# Side-chain replacements in a nanobody against a bacterial toxin

A tryptophan flanked by tyrosines marks the helical face of the bacterial toxin targeted here, with several acidic side chains close by. The binder was a nanobody (VHH). All structures and binding effects reported here came from computation, not measurement.

Target sequence: MAKVIFRQEAINDLNDIWTYTYEKWSEKQADTYYATIKITCSGIGENPTIGKEYHGINRKLLGLTSGKHIIFYQQISNERIEIVRILHERMDLENQITY

Starting nanobody: EVQLVESGGGLVQAGGSLRLSCAASGFTFTDLFMDWYRQAPGKQRVVVASILIGGYPHYSNSVKGRFTISRDNAKNTVYLQMNSLKPEDTAVYYCAAKEFPVTTGSVLRYWGQGTQVTVSS

Co-folded model of the target and the binder:
């Protein structure tokens, strides 16, 4: 099981997702969606190859859908996975991801 | 085992300031969302401010611009700085913590005992 760490940009993405969901719908829905994304991220540590390859952006970048968002991650070592960004599926992905 | 203890409440004149503190124990504090709620007499408990992982704040419209939430991870403490207080801010203020356990996908919420804030005109 690989340790899942979050890049600061991904932490910011999570906070933005919670805030948007809270303001659009409710605190309960924001909490639930946040929890769903977190459990999905934890699952990547159990199976790092589960995501879809995004070689057009970065040779090592994988993406896994959770709700309306894609969790972008890469394996740093045998023991470490980095969550790079968590972006809405309709965003211009090439302009949002660095490295 | 897990505990949230509020302090800093009291009586203050309208336009005044108070700073509430909430000490958390028995948690991995950096993994928590921390909230302040308030409950006025005869009303439901409502959220007034939240501070997310990494210190990102969120406020209800009724307190935005007057209240500031902050956290000190080294002291396992969250604060609510309340400025420009109004009589309608009179309530019992509760600290709350939320955990998001990845094993269950549930949302767990914990409450303090509350601290009274009374704003006189």
């Amino acid at each position: 099981m690989a340790k899942v760490i979050f890049r600061q940009e991904a932490i910011n993405d999570l906070n933005d997702i919670w805030t948007y969901t809270y303001e659009k719908w409710s605190e309960k829905q924001a909490d639930t969606y946040y929890a769903t994304i977190k459990i999905t991220c934890s699952g990547i540590g159990e199976n790092p190859t589960i995501g879809k390859e995004y070689h057009g952006i970065n040779r090592k970048l994988l993406g896994l859908t959770s709700g309306k968002h894609i969790i972008f991650y890469q394996q740093i070592s045998n023991e470490r996975i980095e969550i790079v960004r968590i972006l809405h599926e309709r965003m211009d992905l090439e302009n949002q991801i660095t490295y | 085992e897990v505990q949230l203890v509020e302090s800093g409440g009291g009586l203050v004149q309208a336009g005044g300031s108070l700073r509430l503190s909430c000490a958390a124990s028995g948690f991995t504090f950096t993994d928590l969302f921390m909230d302040w709620y308030r409950q006025a007499p005869g009303k439901q408990r409502v959220v007034v401010a939240s501070i997310l992982i990494g210190g990102y704040p969120h406020y209800s419209n009724s307190v935005k611009g007057r209240f500031t939430i902050s956290r000190d991870n080294a002291k396992n403490t969250v604060y609510l700085q309340m400025n420009s207080l109004k009589p309608e801010d009179t309530a019992v203020y509760y600290c709350a913590a939320k955990e998001f356990p990845v094993t269950t996908g549930s949302v767990l919420r914990y409450w303090g005992q509350g601290t009274q804030v009374t704003v006189s005109s």

Numbering runs sequentially along each chain rather than following an antibody scheme. Every replacement was made in the nanobody, and each variant derived from the parent, the best design at that point.

## 1. K98F+F100Y

The K98F+F100Y variant was predicted to be a far weaker binder than the starting design. In the parent's CDR3, Lys98 formed salt bridges with target Glu27 and Asp31, while Phe100 lay against target Asp31, Tyr34 and Ala35. The variant could not be placed reliably on the toxin, plausibly because phenylalanine cannot pair with those acids.

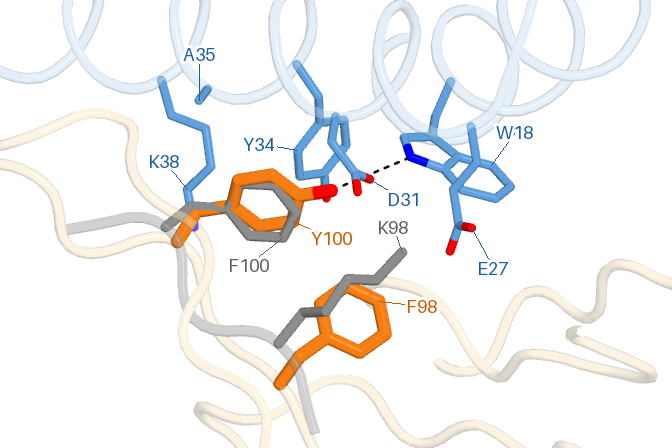
K98F and F100Y near target Glu27, Asp31 and Tyr34, with old side chains gray, new ones orange and target residues blue. The close-ups each come from a single predicted structure, whose polar contacts are dashed; some don't hold up in repeat predictions, and the text doesn't count them.

## 2. Y56F+K98E

Y56F+K98E appeared to impair predicted binding severely, and no dependable complex emerged. CDR2 lost the Tyr56 hydroxyl that had hydrogen-bonded to target Asp16. The charge reversal at binder position 98 would also be expected to repel target Glu27 and Asp31.

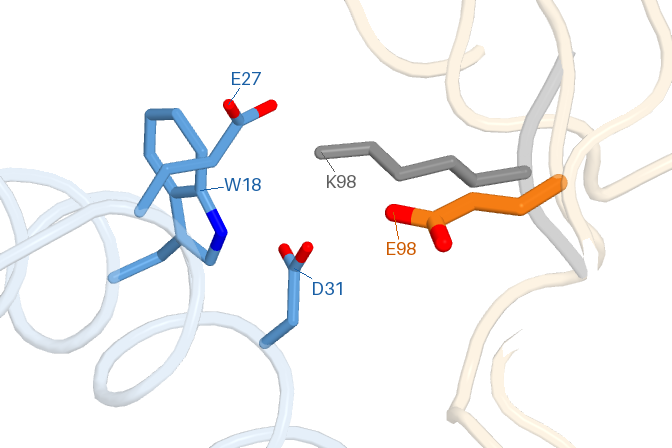
K98E, laid onto the parent's pose, beside target Trp18, Glu27 and Asp31.

## 3. F100Y+R109Y

Modelled binding under F100Y+R109Y was impaired. Binder Tyr100 kept the phenylalanine's packing, and both new tyrosines hydrogen-bonded to target Asp31. These neutral bonds apparently did not compensate for losing the salt bridges from binder Arg109 to target Glu27 and Asp31.

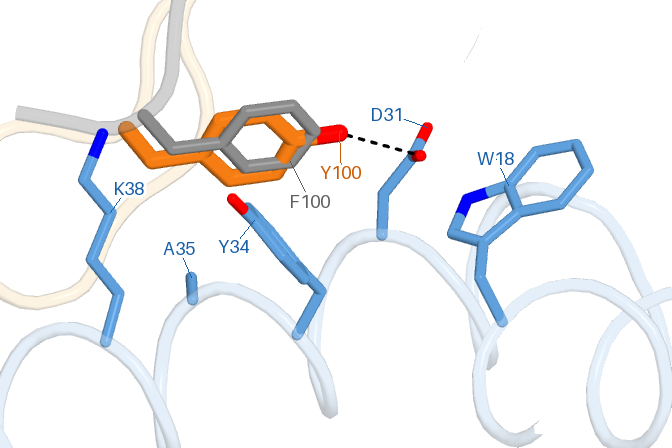
F100Y among target Asp31, Tyr34, Ala35 and Lys38.

## 4. R109G

The R109G variant was computed to bind more weakly than the parent. Glycine made no lasting contact where arginine had bridged target Glu27 and Asp31. This lone replacement suggested that the acidic pair favored a second CDR3 cation alongside Lys98.

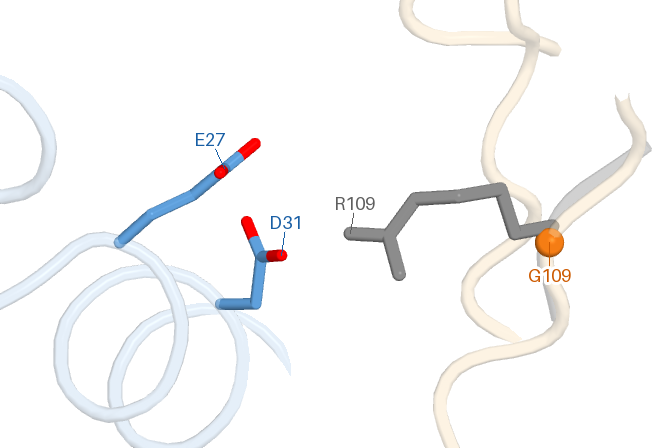
R109G opposite target Glu27 and Asp31.

## 5. F33M+K98Y

F33M+K98Y greatly weakened predicted binding. In the parent, CDR1 Phe33 rested on target Trp18 and Tyr34; the variant had no trustworthy placement. It lacked both that aromatic ring and the charge of binder Lys98, and either loss could have been responsible.

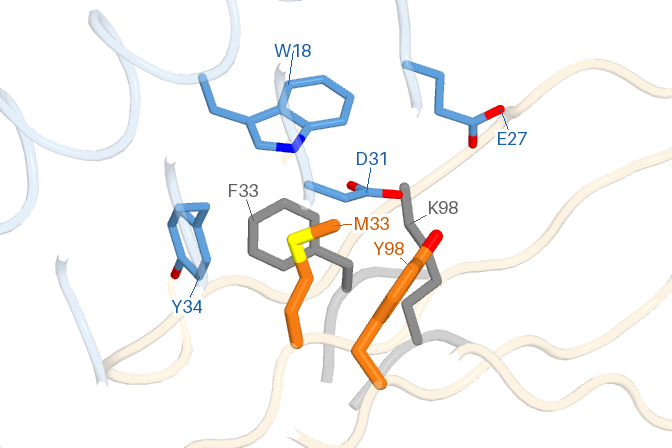
F33M and K98Y with target Trp18, Glu27, Asp31 and Tyr34.

## 6. F100H+V107K

Under F100H+V107K, computed binding was sharply reduced, and the binding geometry was uncertain. Binder Phe100 and Val107 had both packed against target Asp31. Making both polar may have disrupted that packing, despite bringing a positive charge near an acid.

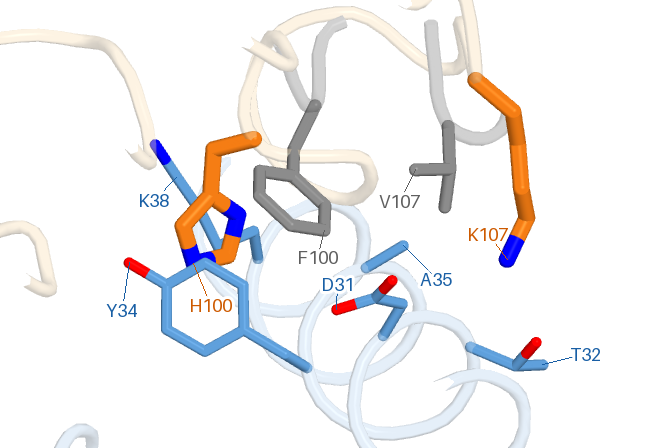
F100H and V107K, superimposed on the parent's pose, near target Asp31, Tyr34 and Ala35.

## 7. P57L+H58N

The P57L+H58N variant was predicted to be the stronger binder and became the parent. CDR2 Asn58 retained the histidine's contact with target Trp18 but, in this model, lost its packing on Tyr22 and hydrogen bond to Glu23. Binder position 57 made no steady contact in either form, so the contacts did not explain the gain.

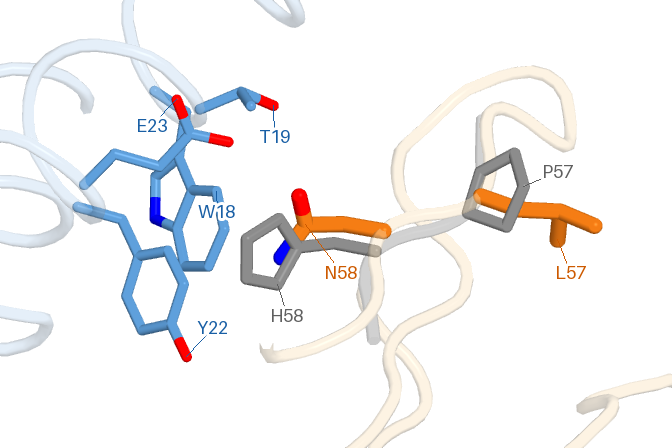
P57L and H58N with target Trp18, Tyr22 and Glu23.

## 8. L52W+V102D

L52W+V102D appeared to damage modelled binding badly, leaving no reliable complex. Binder Leu52 had fitted against target Asn15 and Trp18, and binder Val102 against target Lys38 and Ser42. Tryptophan may have been too bulky, or aspartate too costly to strip of water, even beside a lysine.

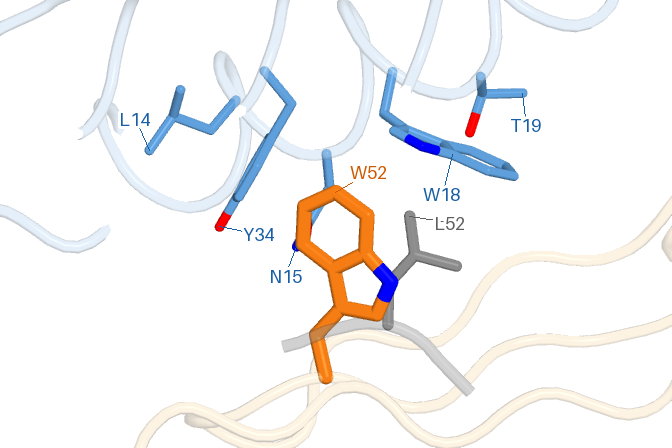
L52W beside target Asn15, Trp18 and Tyr34.

## 9. Y56K

Predicted binding under Y56K was improved, and the replacement was carried forward. Binder Lys56 still packed against target Asn15, but exchanged the tyrosine's hydrogen bond to target Asp16 for a salt bridge. Lysine probably suited this spot because its aliphatic stem preserved packing while its tip complemented the acid.

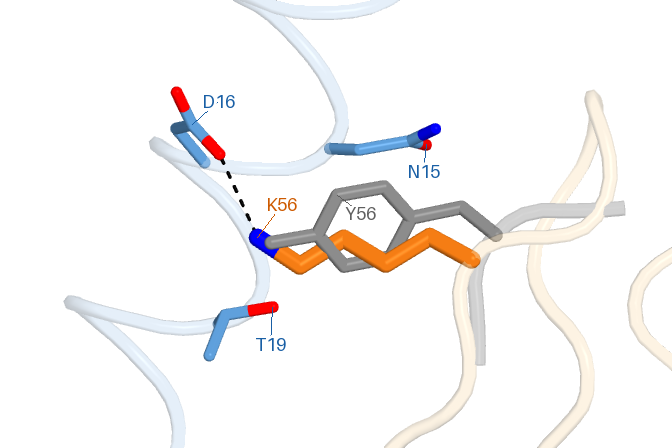
Y56K with target Asn15, Asp16 and Thr19.

## 10. S106T

The S106T variant was predicted to bind about as well as the parent and was not retained. CDR3 Ser106 had no persistent target contact, and threonine only grazed target Ala35, consistent with a peripheral position where an extra methyl group mattered little.

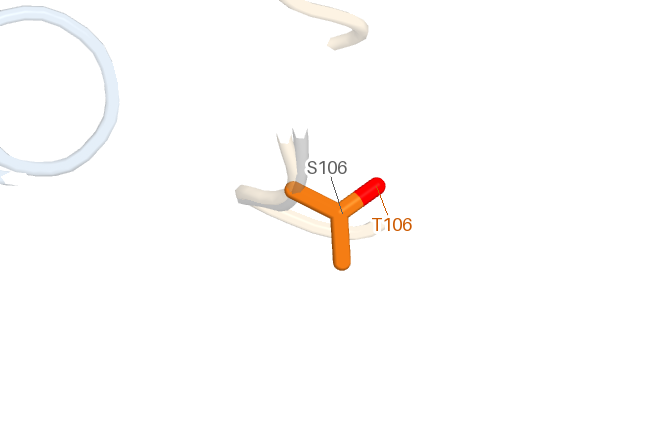
S106T, with no target residue near enough to be drawn.

## 11. S50R+F100I

S50R+F100I strongly impaired computed binding. Binder Ser50 had only brushed target Trp18, whereas Arg50 formed a salt bridge with target Glu27; Ile100 kept the phenylalanine's packing partners. However, the nanobody shifted, separating its Phe33 from target Tyr34 and its Tyr37 from target Glu27. Those losses may have outweighed the new charge pairing.

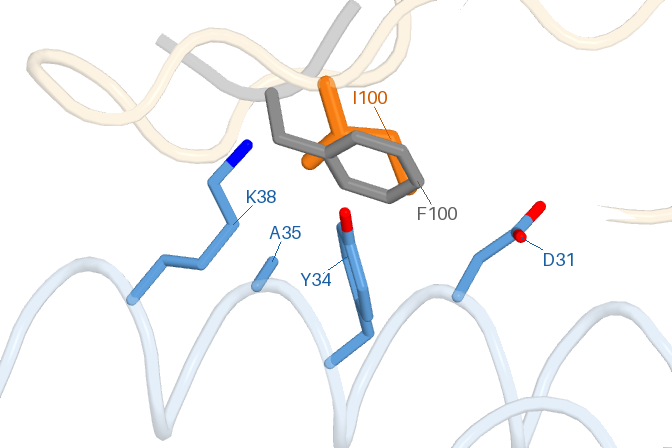
F100I against target Asp31, Tyr34 and Ala35.

## 12. S50F+N58Y

Under S50F+N58Y, modelled binding was much poorer. Binder Phe50 reached target Trp18, Tyr22 and Glu27. Binder Asn58, which touched target Trp18 and Tyr22 in the current parent, gave way to a tyrosine lying on Thr19 and Tyr22. The rings may have crowded the interface or shielded the target glutamate from water.

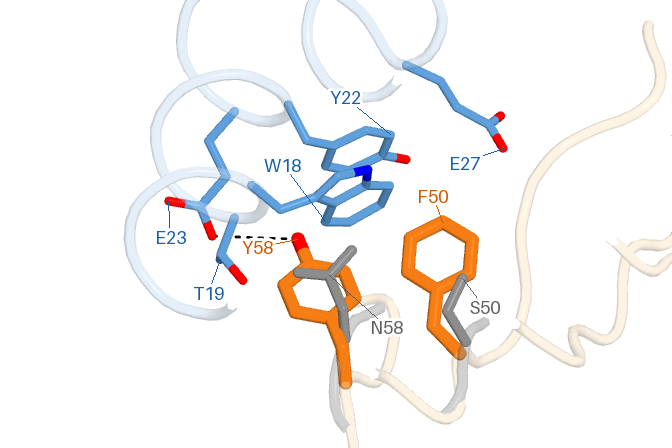
S50F and N58Y near target Trp18, Thr19, Tyr22 and Glu27.

## 13. L32R+S106G

The L32R+S106G variant was computed to be the stronger binder and became the parent. Neither leucine nor arginine at CDR1 position 32 engaged the target steadily, and binder Gly106 merely skimmed target Ala35. Direct contacts left the gain unexplained, although added positive charge or altered loop flexibility could have contributed.

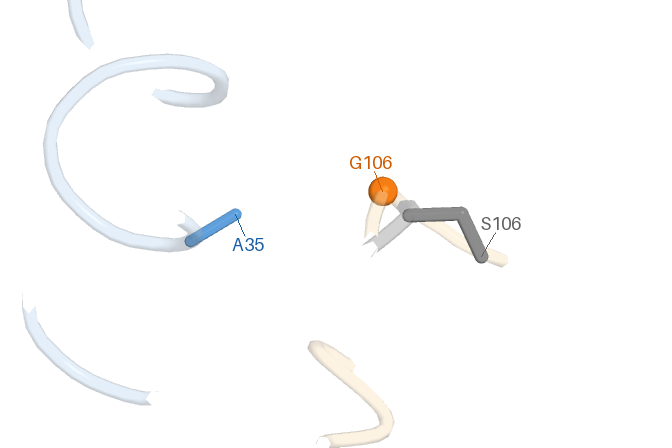
S106G beside target Ala35.

## 14. L52V+K98T

L52V+K98T appeared to reduce predicted binding drastically. Binder Val52 kept contact with target Asn15 but not Trp18, and Thr98 lost the lysine's salt bridges to target Glu27 and Asp31. New hydrogen bonds elsewhere, to target Thr19, Tyr22 and Lys38, evidently fell short of compensating.

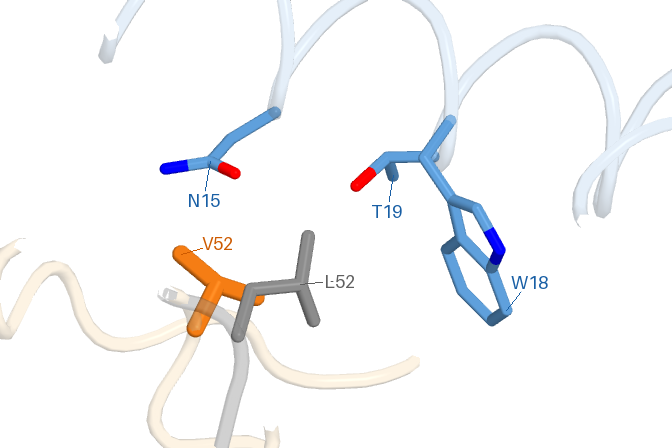
L52V with target Asn15, Trp18 and Thr19.

## 15. F33I+R109L

Computed binding under F33I+R109L was heavily impaired. Binder Ile33 touched target Trp18 but no longer Tyr34, and Leu109 abandoned the target's acidic pair. The drop exceeded that for R109G on an earlier parent, hinting that the Phe33 ring also mattered.

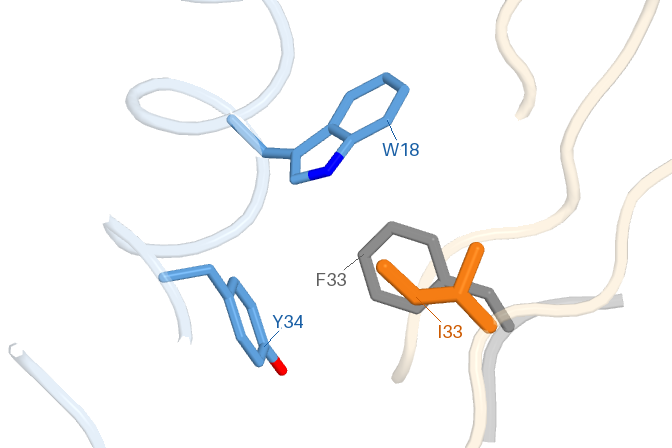
F33I beside target Trp18 and Tyr34.

## 16. Y59R+F100Y

The Y59R+F100Y variant was predicted to be much the weaker binder. Binder position 59 lost its faint contact with target Tyr22, while Tyr100 again added a hydrogen bond to target Asp31. Packing was lost between binder Asn58 and target Trp18 and Tyr22, and between binder Lys98 and target Asp31, suggesting that one or both replacements disturbed their neighbors.

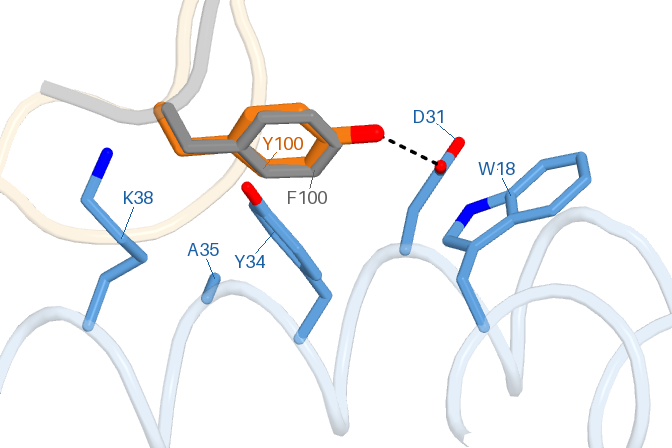
F100Y near target Trp18, Asp31, Tyr34 and Ala35.

## 17. I53K

I53K weakened modelled binding. The backbone hydrogen bond between this CDR2 position and target Asn15 survived, but binder Phe33 lost its packing against target Tyr34. The cost may therefore have been indirect.

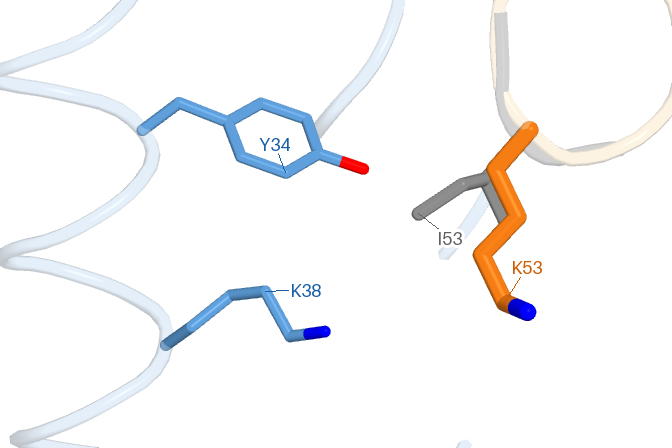
I53K with target Tyr34 and Lys38.

## 18. F100H

Predicted binding under F100H was essentially preserved, and the parent was kept. Binder His100 maintained packing on target Asp31, Tyr34 and Ala35, adding a hydrogen bond to Asp31 and a backbone one to Lys38. A polar ring thus seemed acceptable, which pointed toward V107K or the combination in variant 6, although the parents differed.

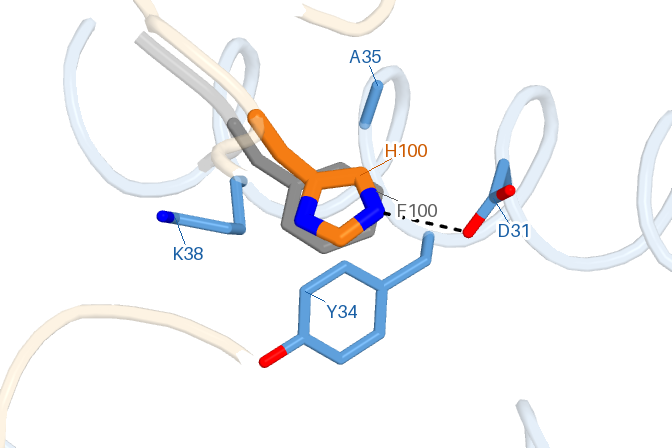
F100H among target Asp31, Tyr34, Ala35 and Lys38.

## 19. L52V

The L52V variant was computed to bind far more weakly than the parent. Binder Val52 still touched target Asn15 and Trp18, although binder Lys56 lost its packing on Asn15. The shorter, β-branched valine probably filled the space less well, and this replacement alone might have accounted for variant 14.

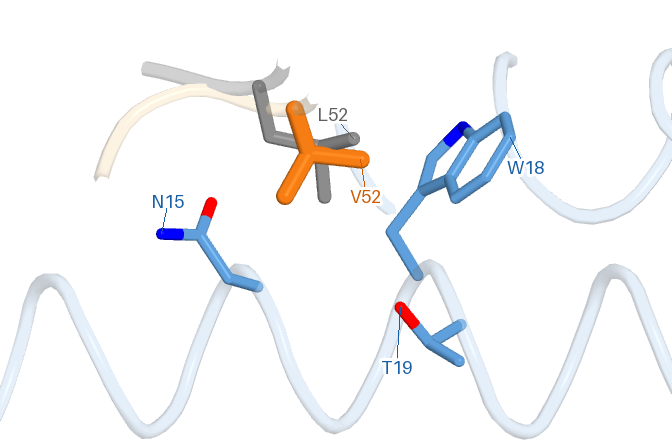
L52V next to target Asn15, Trp18 and Thr19.

## The final design and the target's preferences

Variant 13 was the best design, carrying L32R+Y56K+P57L+H58N+S106G relative to the start. It was predicted to bind far better than the starting nanobody, with a confidently modelled interface.

Final nanobody: EVQLVESGGGLVQAGGSLRLSCAASGFTFTDRFMDWYRQAPGKQRVVVASILIGGKLNYSNSVKGRFTISRDNAKNTVYLQMNSLKPEDTAVYYCAAKEFPVTTGGVLRYWGQGTQVTVSS

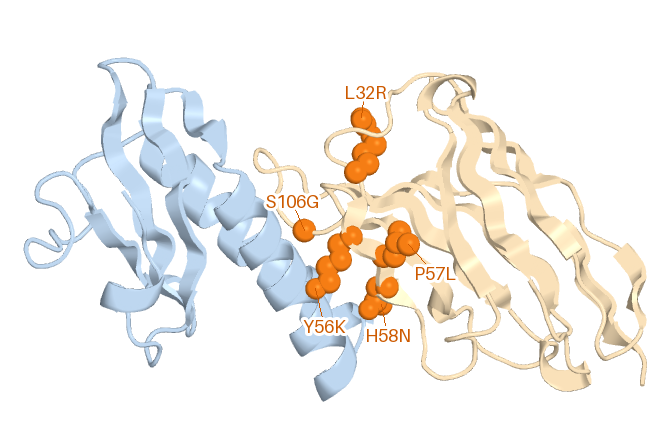
The final complex, with the target pale blue, the binder pale orange and side chains differing from the start as orange spheres.

The predictions favored long, positively charged side chains facing the target's acids: binder Lys98 and Arg109 at Glu27 and Asp31, and binder Lys56 at Asp16. Y56K was the only gain traced to a single replacement. Every variant lacking Lys98 fared far worse, although each carried a second change.

They also favored closely fitted packing, with binder Leu52 on target Asn15 and Trp18, binder Phe33 across target Trp18 and Tyr34, and phenylalanine or histidine at binder position 100. The final nanobody kept Val102 and Val107 in CDR3, along with untested framework contacts from Tyr37 and Val47.

The models disfavored removing the CDR3 cations, shortening Leu52, placing lysine at binder position 53 and, in paired replacements, enlarging Ser50. Extra hydrogen bonds or salt bridges generally did not rescue predicted binding when established packing or charge pairs were lost.